Client: The site on my target, an EthD domain-containing protein from Nocardiaceae, mixes greasy side chains with charges and exposed backbone. How can an antibody Fv satisfy them all?

The target: MEQGILYVTSRPSSREREAEYNEWYGLHLREVCAIPGFTGARRFAPVQDDGPYVAVYDIEAEDITEALAGLYAATAKEGQMQLSDSMQMDPPPTIRLLRLCGTHAVNR

The starting Fv: VH: EVKLEESGGGLVQPGGSMKLSCVASGFHSNHYSINWVRQSPEKGLEWVAEIKFKPNKEVTYYAESVKGRFTISSDKSKRSVYLQMNNLRAEDTGIYFCSLIILYMAYWGQGTLVTVSS VL: QAVVTQESALTTSPGETVTLTCRSSTGAITESSEFNWVQEKPDHLFTGLIGGVNLRNPGVPARFSGSLIGDKAALTITGAQTDDEAIYFCALRYDNSWVFGGGTKLTVL

Consultant: Every structure and binding effect here is a computed estimate, not a measurement. Numbering is sequential along each chain. I mark Fv residues as heavy-chain or light-chain, and the starting Fv is our initial running best.

Client: Could you describe how the light-chain E34D variant fares against the running best?

Consultant: It is predicted to fare worse. Light-chain Glu34, in CDR-L1, rests against the target's Pro92. Aspartate may be too short to reach, but this variant has no reliable modelled pose.

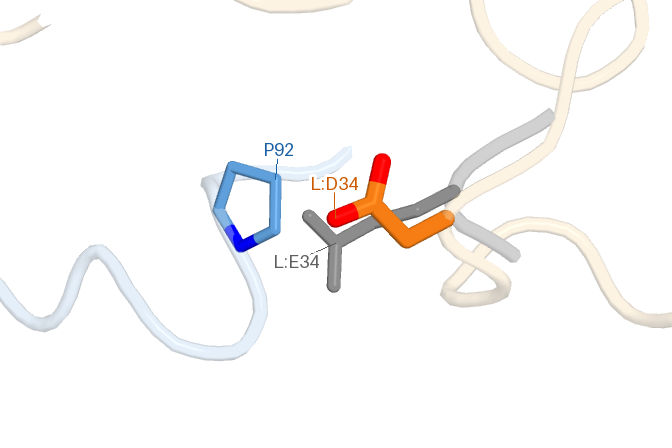
Light-chain E34D near the target's Pro92, with the old side chain gray, the new one orange and target residues blue. These views use one predicted model apiece and draw its polar contacts as dashes; a bond that most other predictions lack is treated as absent in the text.

Client: Might heavy-chain Y104I be expected to bind more poorly?

Consultant: Yes, far poorer binding is expected. Heavy-chain Tyr104, in CDR-H3, lies against the target's Pro92 and Ile95 and hydrogen-bonds to the Pro93 backbone. Isoleucine lacks both ring and hydroxyl, though the pose is too uncertain to show what is lost.

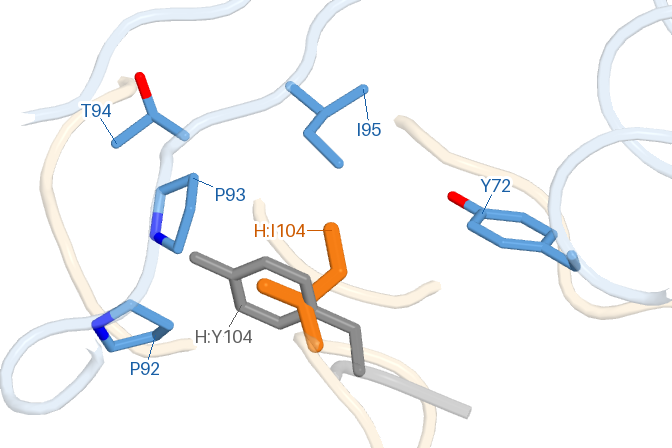
Heavy-chain Y104I with the target's Pro92, Pro93 and Ile95.

Client: Tell me whether heavy-chain H31F leaves binding better or worse.

Consultant: Better, by prediction, so it joins the running best. In CDR-H1, phenylalanine keeps histidine's contacts with the target's Leu83, Asp85 and Met89 and adds Ser84. A larger, greasier ring probably suits the leucine and methionine.

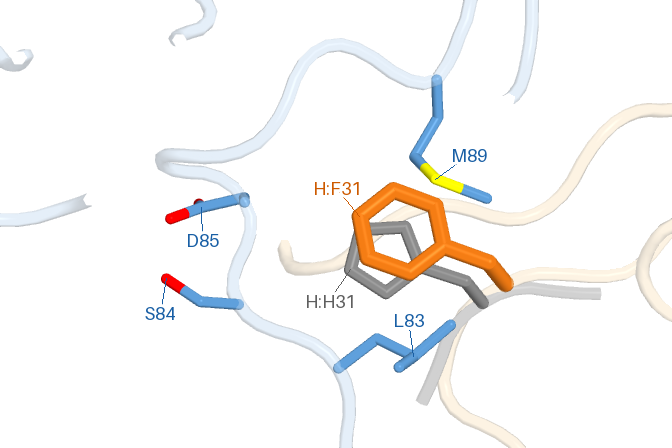
Heavy-chain H31F with the target's Leu83, Ser84, Asp85 and Met89.

Client: How does heavy-chain Y104M fare?

Consultant: Worse, in the prediction. Methionine still reaches the target's Ile95 but gives up Pro92 and the Pro93 hydrogen bond, while heavy-chain Phe31 loses Ser84 and Asp85. Gains elsewhere, including a salt bridge from light-chain Glu31 to the target's Arg96, apparently cannot compensate.

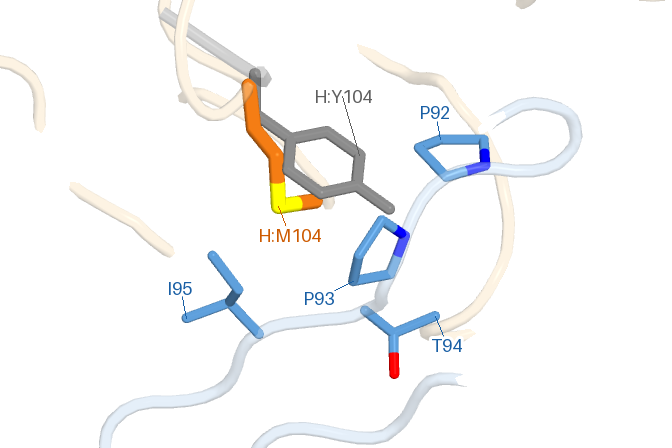
Heavy-chain Y104M with the target's Pro92, Pro93 and Ile95.

Client: Might heavy-chain Y104R bind more poorly?

Consultant: Yes, poorer binding is expected. Arginine touches the target's Pro92 and hydrogen-bonds to the backbone there and at Pro93, but misses Ile95. The salt bridge to Arg96 appears here too. I infer that tyrosine is favored for combining nonpolar contact with hydrogen bonding.

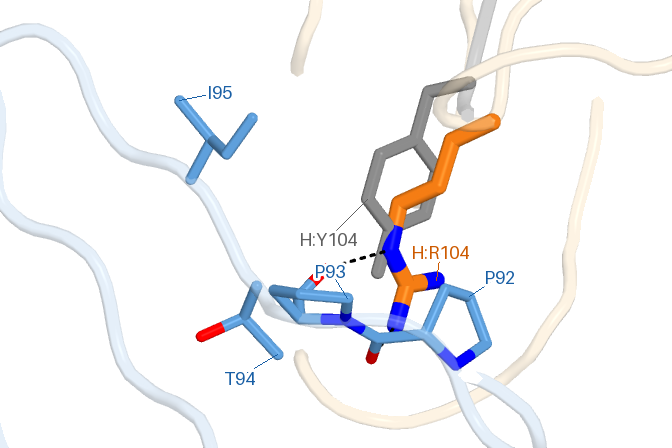
Heavy-chain Y104R with the target's Pro92, Pro93 and Ile95.

Client: Does heavy-chain N30V leave binding better or worse?

Consultant: Worse, as modelled. Heavy-chain Asn30, in CDR-H1, nestles against the target's Leu83 and hydrogen-bonds to its backbone. Valine has no polar group to offer and only grazes that leucine.

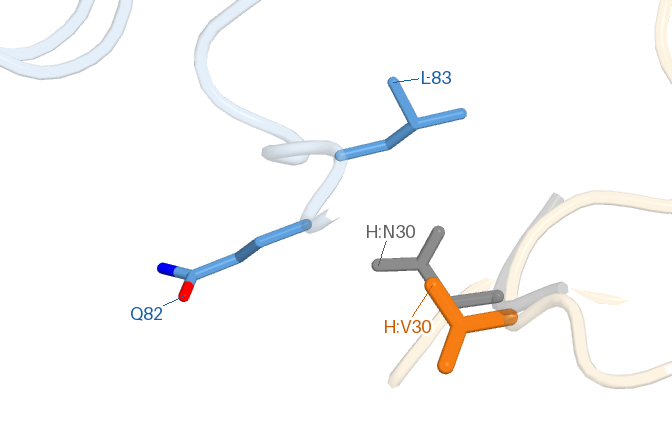
Heavy-chain N30V with the target's Gln82 and Leu83.

Client: Could you describe how light-chain P58L fares?

Consultant: About equally, by prediction, so proline stays. In CDR-L2, proline just brushes the target's Tyr72, whereas leucine settles against Ala69. Heavy-chain Tyr104 loses the target's Ile95, which may cancel the gain.

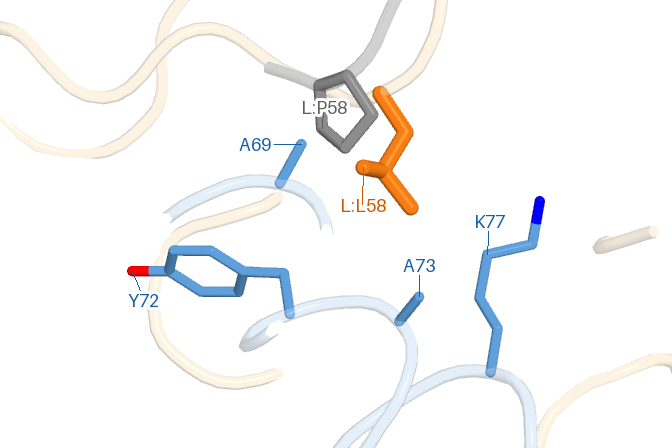
Light-chain P58L with the target's Ala69 and Tyr72.

Client: Would you expect heavy-chain N30W to bind more poorly?

Consultant: Yes, I expect so. Tryptophan touches the target's Leu83 without asparagine's backbone hydrogen bond, and heavy-chain Phe31 loses its own contact with that leucine. Bulk seems no substitute for a well-placed amide.

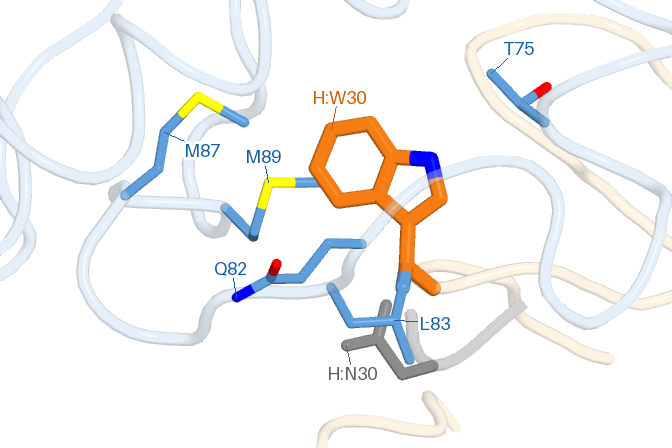
Heavy-chain N30W with the target's Gln82, Leu83 and Met89.

Client: Tell me whether light-chain E31L is better or worse.

Consultant: Far worse, the prediction says. Both side chains, in CDR-L1, lie against the target's Arg96, but leucine cannot complement its positive charge, which may explain the drop. CDR-L2 gains contacts with the target's Tyr72 and Ala73, while the heavy chain loses contacts with Lys77 and Ile95.

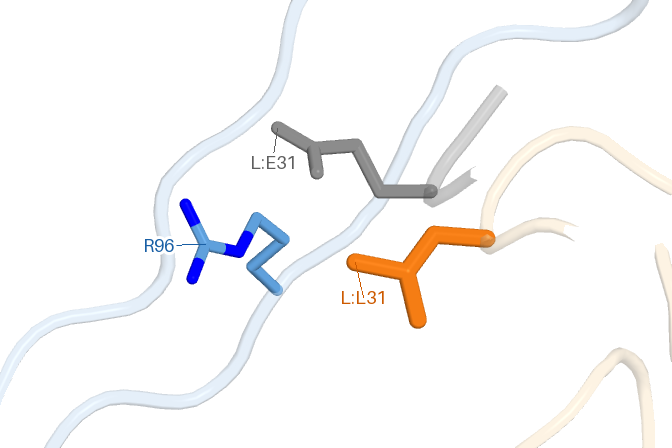
Light-chain E31L with the target's Arg96.

Client: How does light-chain R56Q fare?

Consultant: It is predicted to fare better and is carried forward. In CDR-L2, arginine skims the target's Thr65, and glutamine skims Thr65 and Leu68, which explains little. The benefit may be indirect, since light-chain Asn54 gains a hydrogen bond to the backbone of the target's Leu97.

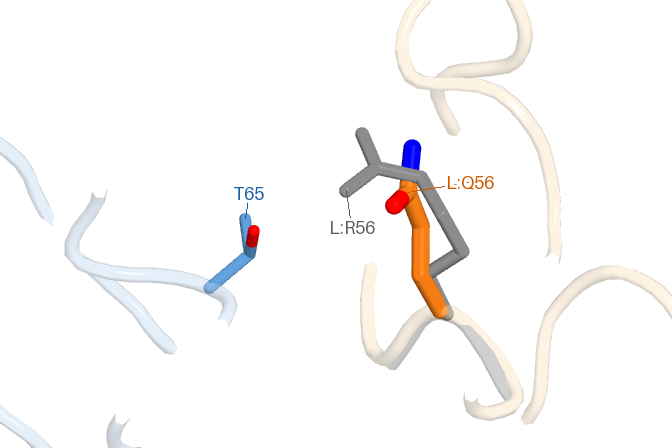
Light-chain R56Q with the target's Thr65.

Client: Might light-chain L55Y bind more poorly?

Consultant: Yes, far poorer binding is expected. Tyrosine keeps this CDR-L2 leucine's contacts with the target's Leu68 and Ile95, adding Tyr72 and backbone hydrogen bonds to Ile95 and Arg96. However, the heavy chain loses contacts with the target's Lys77 and Ile95 and a salt bridge to Asp90, while light-chain Glu34 nears that like-charged aspartate. The larger ring probably unsettles the wider interface.

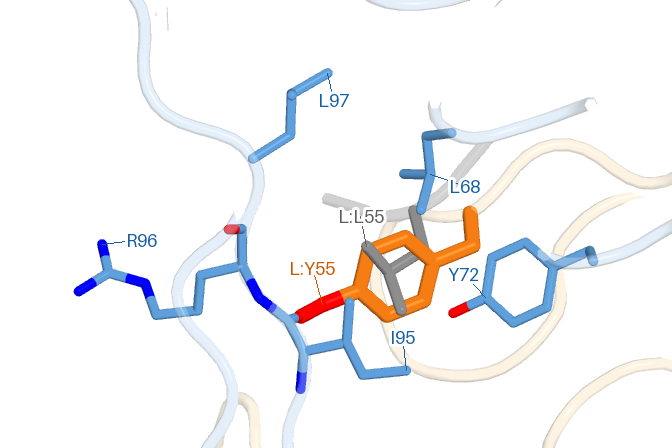
Light-chain L55Y with the target's Leu68, Tyr72, Ile95 and Arg96.

Client: Does light-chain N54L leave binding better or worse?

Consultant: Worse, as computed. Leucine trades this CDR-L2 asparagine's hydrogen bond to the target's Leu97 backbone for contact with Arg96. Heavy-chain Tyr104 also loses the target's Ile95, and light-chain Leu55 loses Leu68. The hydrogen bond may help seat the loop.

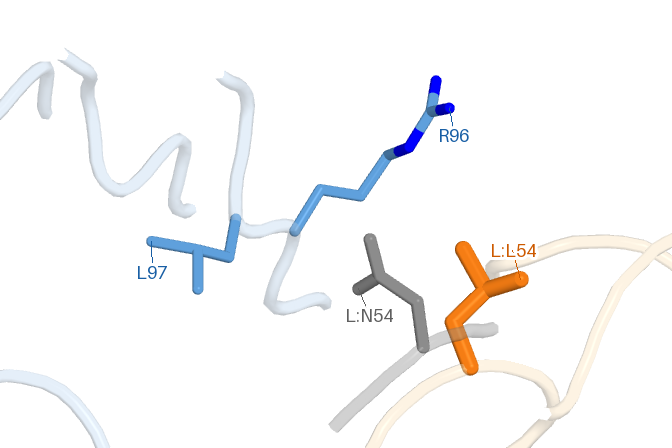
Light-chain N54L with the target's Arg96 and Leu97.

Client: Could you describe how heavy-chain L103R fares?

Consultant: Far worse, by prediction. Heavy-chain Leu103, in CDR-H3, leans on the target's Tyr72. A charge is plausibly unwelcome in that nonpolar setting, but the variant yields no trustworthy pose to inspect.

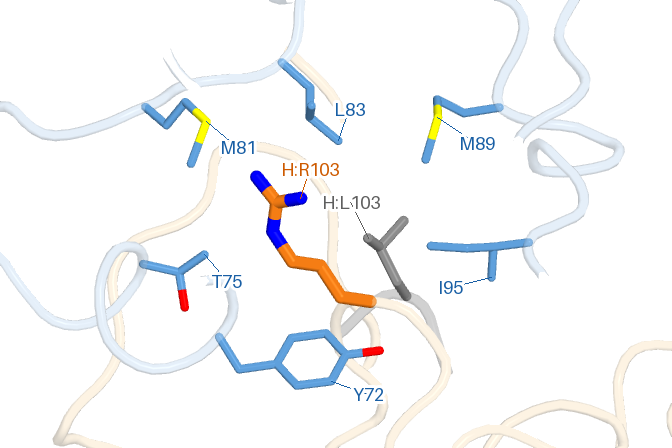
Heavy-chain L103R with the target's Tyr72, Leu83 and Met89.

Client: Might heavy-chain H28W bind more poorly?

Consultant: Yes, poorer binding is expected. Tryptophan keeps this CDR-H1 histidine's contacts with the target's Lys77 and Glu78, but the backbone-to-backbone hydrogen bond with Ala76 becomes mere contact. Light-chain Glu34 also approaches the target's Asp90, so repulsion may contribute.

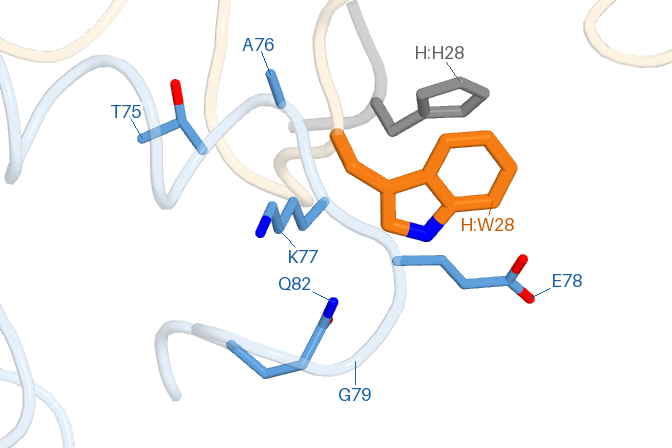
Heavy-chain H28W with the target's Ala76, Lys77 and Glu78.

Client: Tell me whether heavy-chain K54Y is better or worse.

Consultant: Neither; predicted binding looks about equal, so lysine stays. Tyrosine only grazes the target's Met89 and Asp90, and the CDR-H2 salt bridges from heavy-chain Lys54 and Lys52 to Asp90 vanish. New contacts may offset this: heavy-chain Asn56 hydrogen-bonds to the target's Asp85, and heavy-chain Asn30 settles against Leu83.

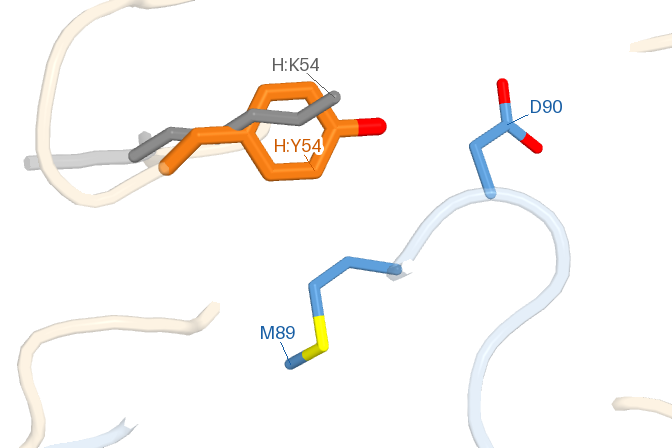
Heavy-chain K54Y with the target's Met89 and Asp90.

Client: How does light-chain N54D fare?

Consultant: It is predicted to fare better and joins the running best. Aspartate preserves the hydrogen bond to the target's Leu97 backbone and adds close contact and a salt bridge with Arg96. Being nearly asparagine's shape, it probably supplies charge without disturbing the fit.

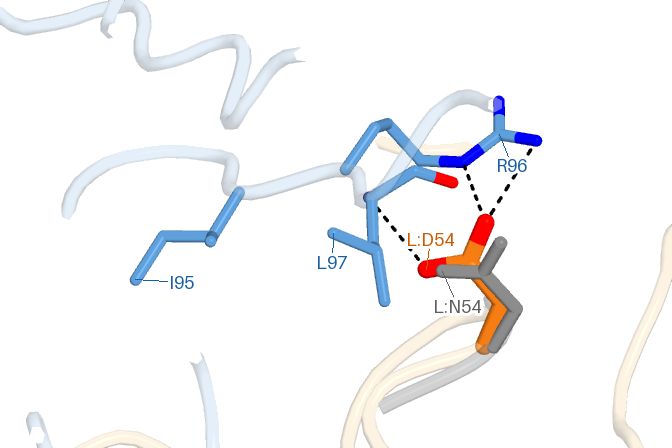
Light-chain N54D with the target's Arg96 and Leu97.

Client: Might heavy-chain N30Y bind more poorly?

Consultant: Yes, poorer binding is expected. Asparagine now touches and hydrogen-bonds to both the target's Gln82 and the Leu83 backbone, whereas tyrosine merely brushes Leu83. Heavy-chain His28 also loses the target's Lys77, and heavy-chain Leu103 loses Tyr72. As with valine and tryptophan, the missing hydrogen bonding is the likely cost.

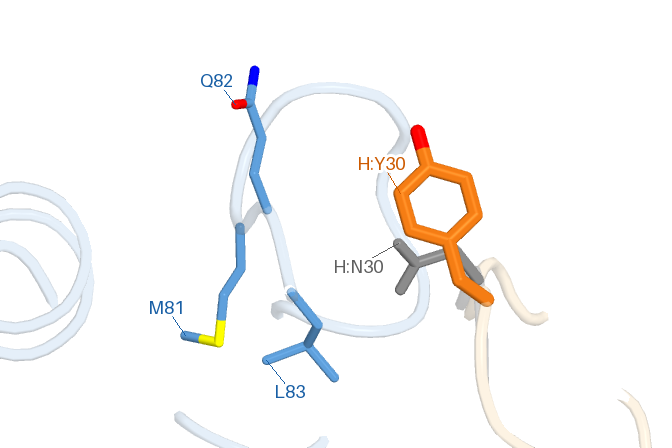
Heavy-chain N30Y with the target's Gln82 and Leu83.

Client: Which design is best overall?

Consultant: The one carrying heavy-chain H31F with light-chain R56Q and N54D. It is predicted to bind far better than the starting Fv, with a confidently modelled interface.

Its sequence: VH: EVKLEESGGGLVQPGGSMKLSCVASGFHSNFYSINWVRQSPEKGLEWVAEIKFKPNKEVTYYAESVKGRFTISSDKSKRSVYLQMNNLRAEDTGIYFCSLIILYMAYWGQGTLVTVSS VL: QAVVTQESALTTSPGETVTLTCRSSTGAITESSEFNWVQEKPDHLFTGLIGGVDLQNPGVPARFSGSLIGDKAALTITGAQTDDEAIYFCALRYDNSWVFGGGTKLTVL

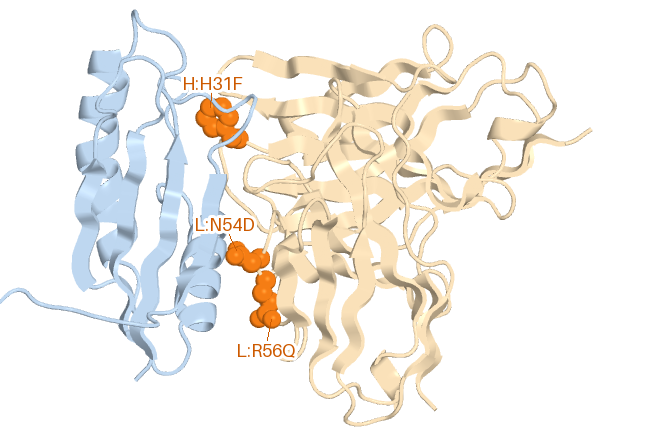
The whole final complex, with the target pale blue, the binder pale orange and side chains that differ from the start as orange spheres.

Client: What does this target want from a binder?

Consultant: For its nonpolar surface, the predictions favor heavy-chain Phe31 against the target's Leu83 and Met89, heavy-chain Leu103 against Tyr72, and light-chain Leu55 against Leu68 and Ile95. Heavy-chain Tyr104 both covers the target's Pro92 and Ile95 and bonds to the Pro93 backbone.

For its polar groups, they favor heavy-chain His28 and Asn30 hydrogen-bonding to target backbone, and the acidic light-chain Glu31 and Asp54 beside the target's Arg96. They also prefer glutamate to aspartate at light-chain 34, and glutamine to arginine at light-chain 56. Heavy-chain 54 and light-chain 58 look more tolerant.

They argue against nonpolar replacements facing the target's Arg96, arginine at heavy-chain 103 or 104, and large rings at heavy-chain 28 and 30 or light-chain 55, where local contacts can come at the expense of the rest of the interface.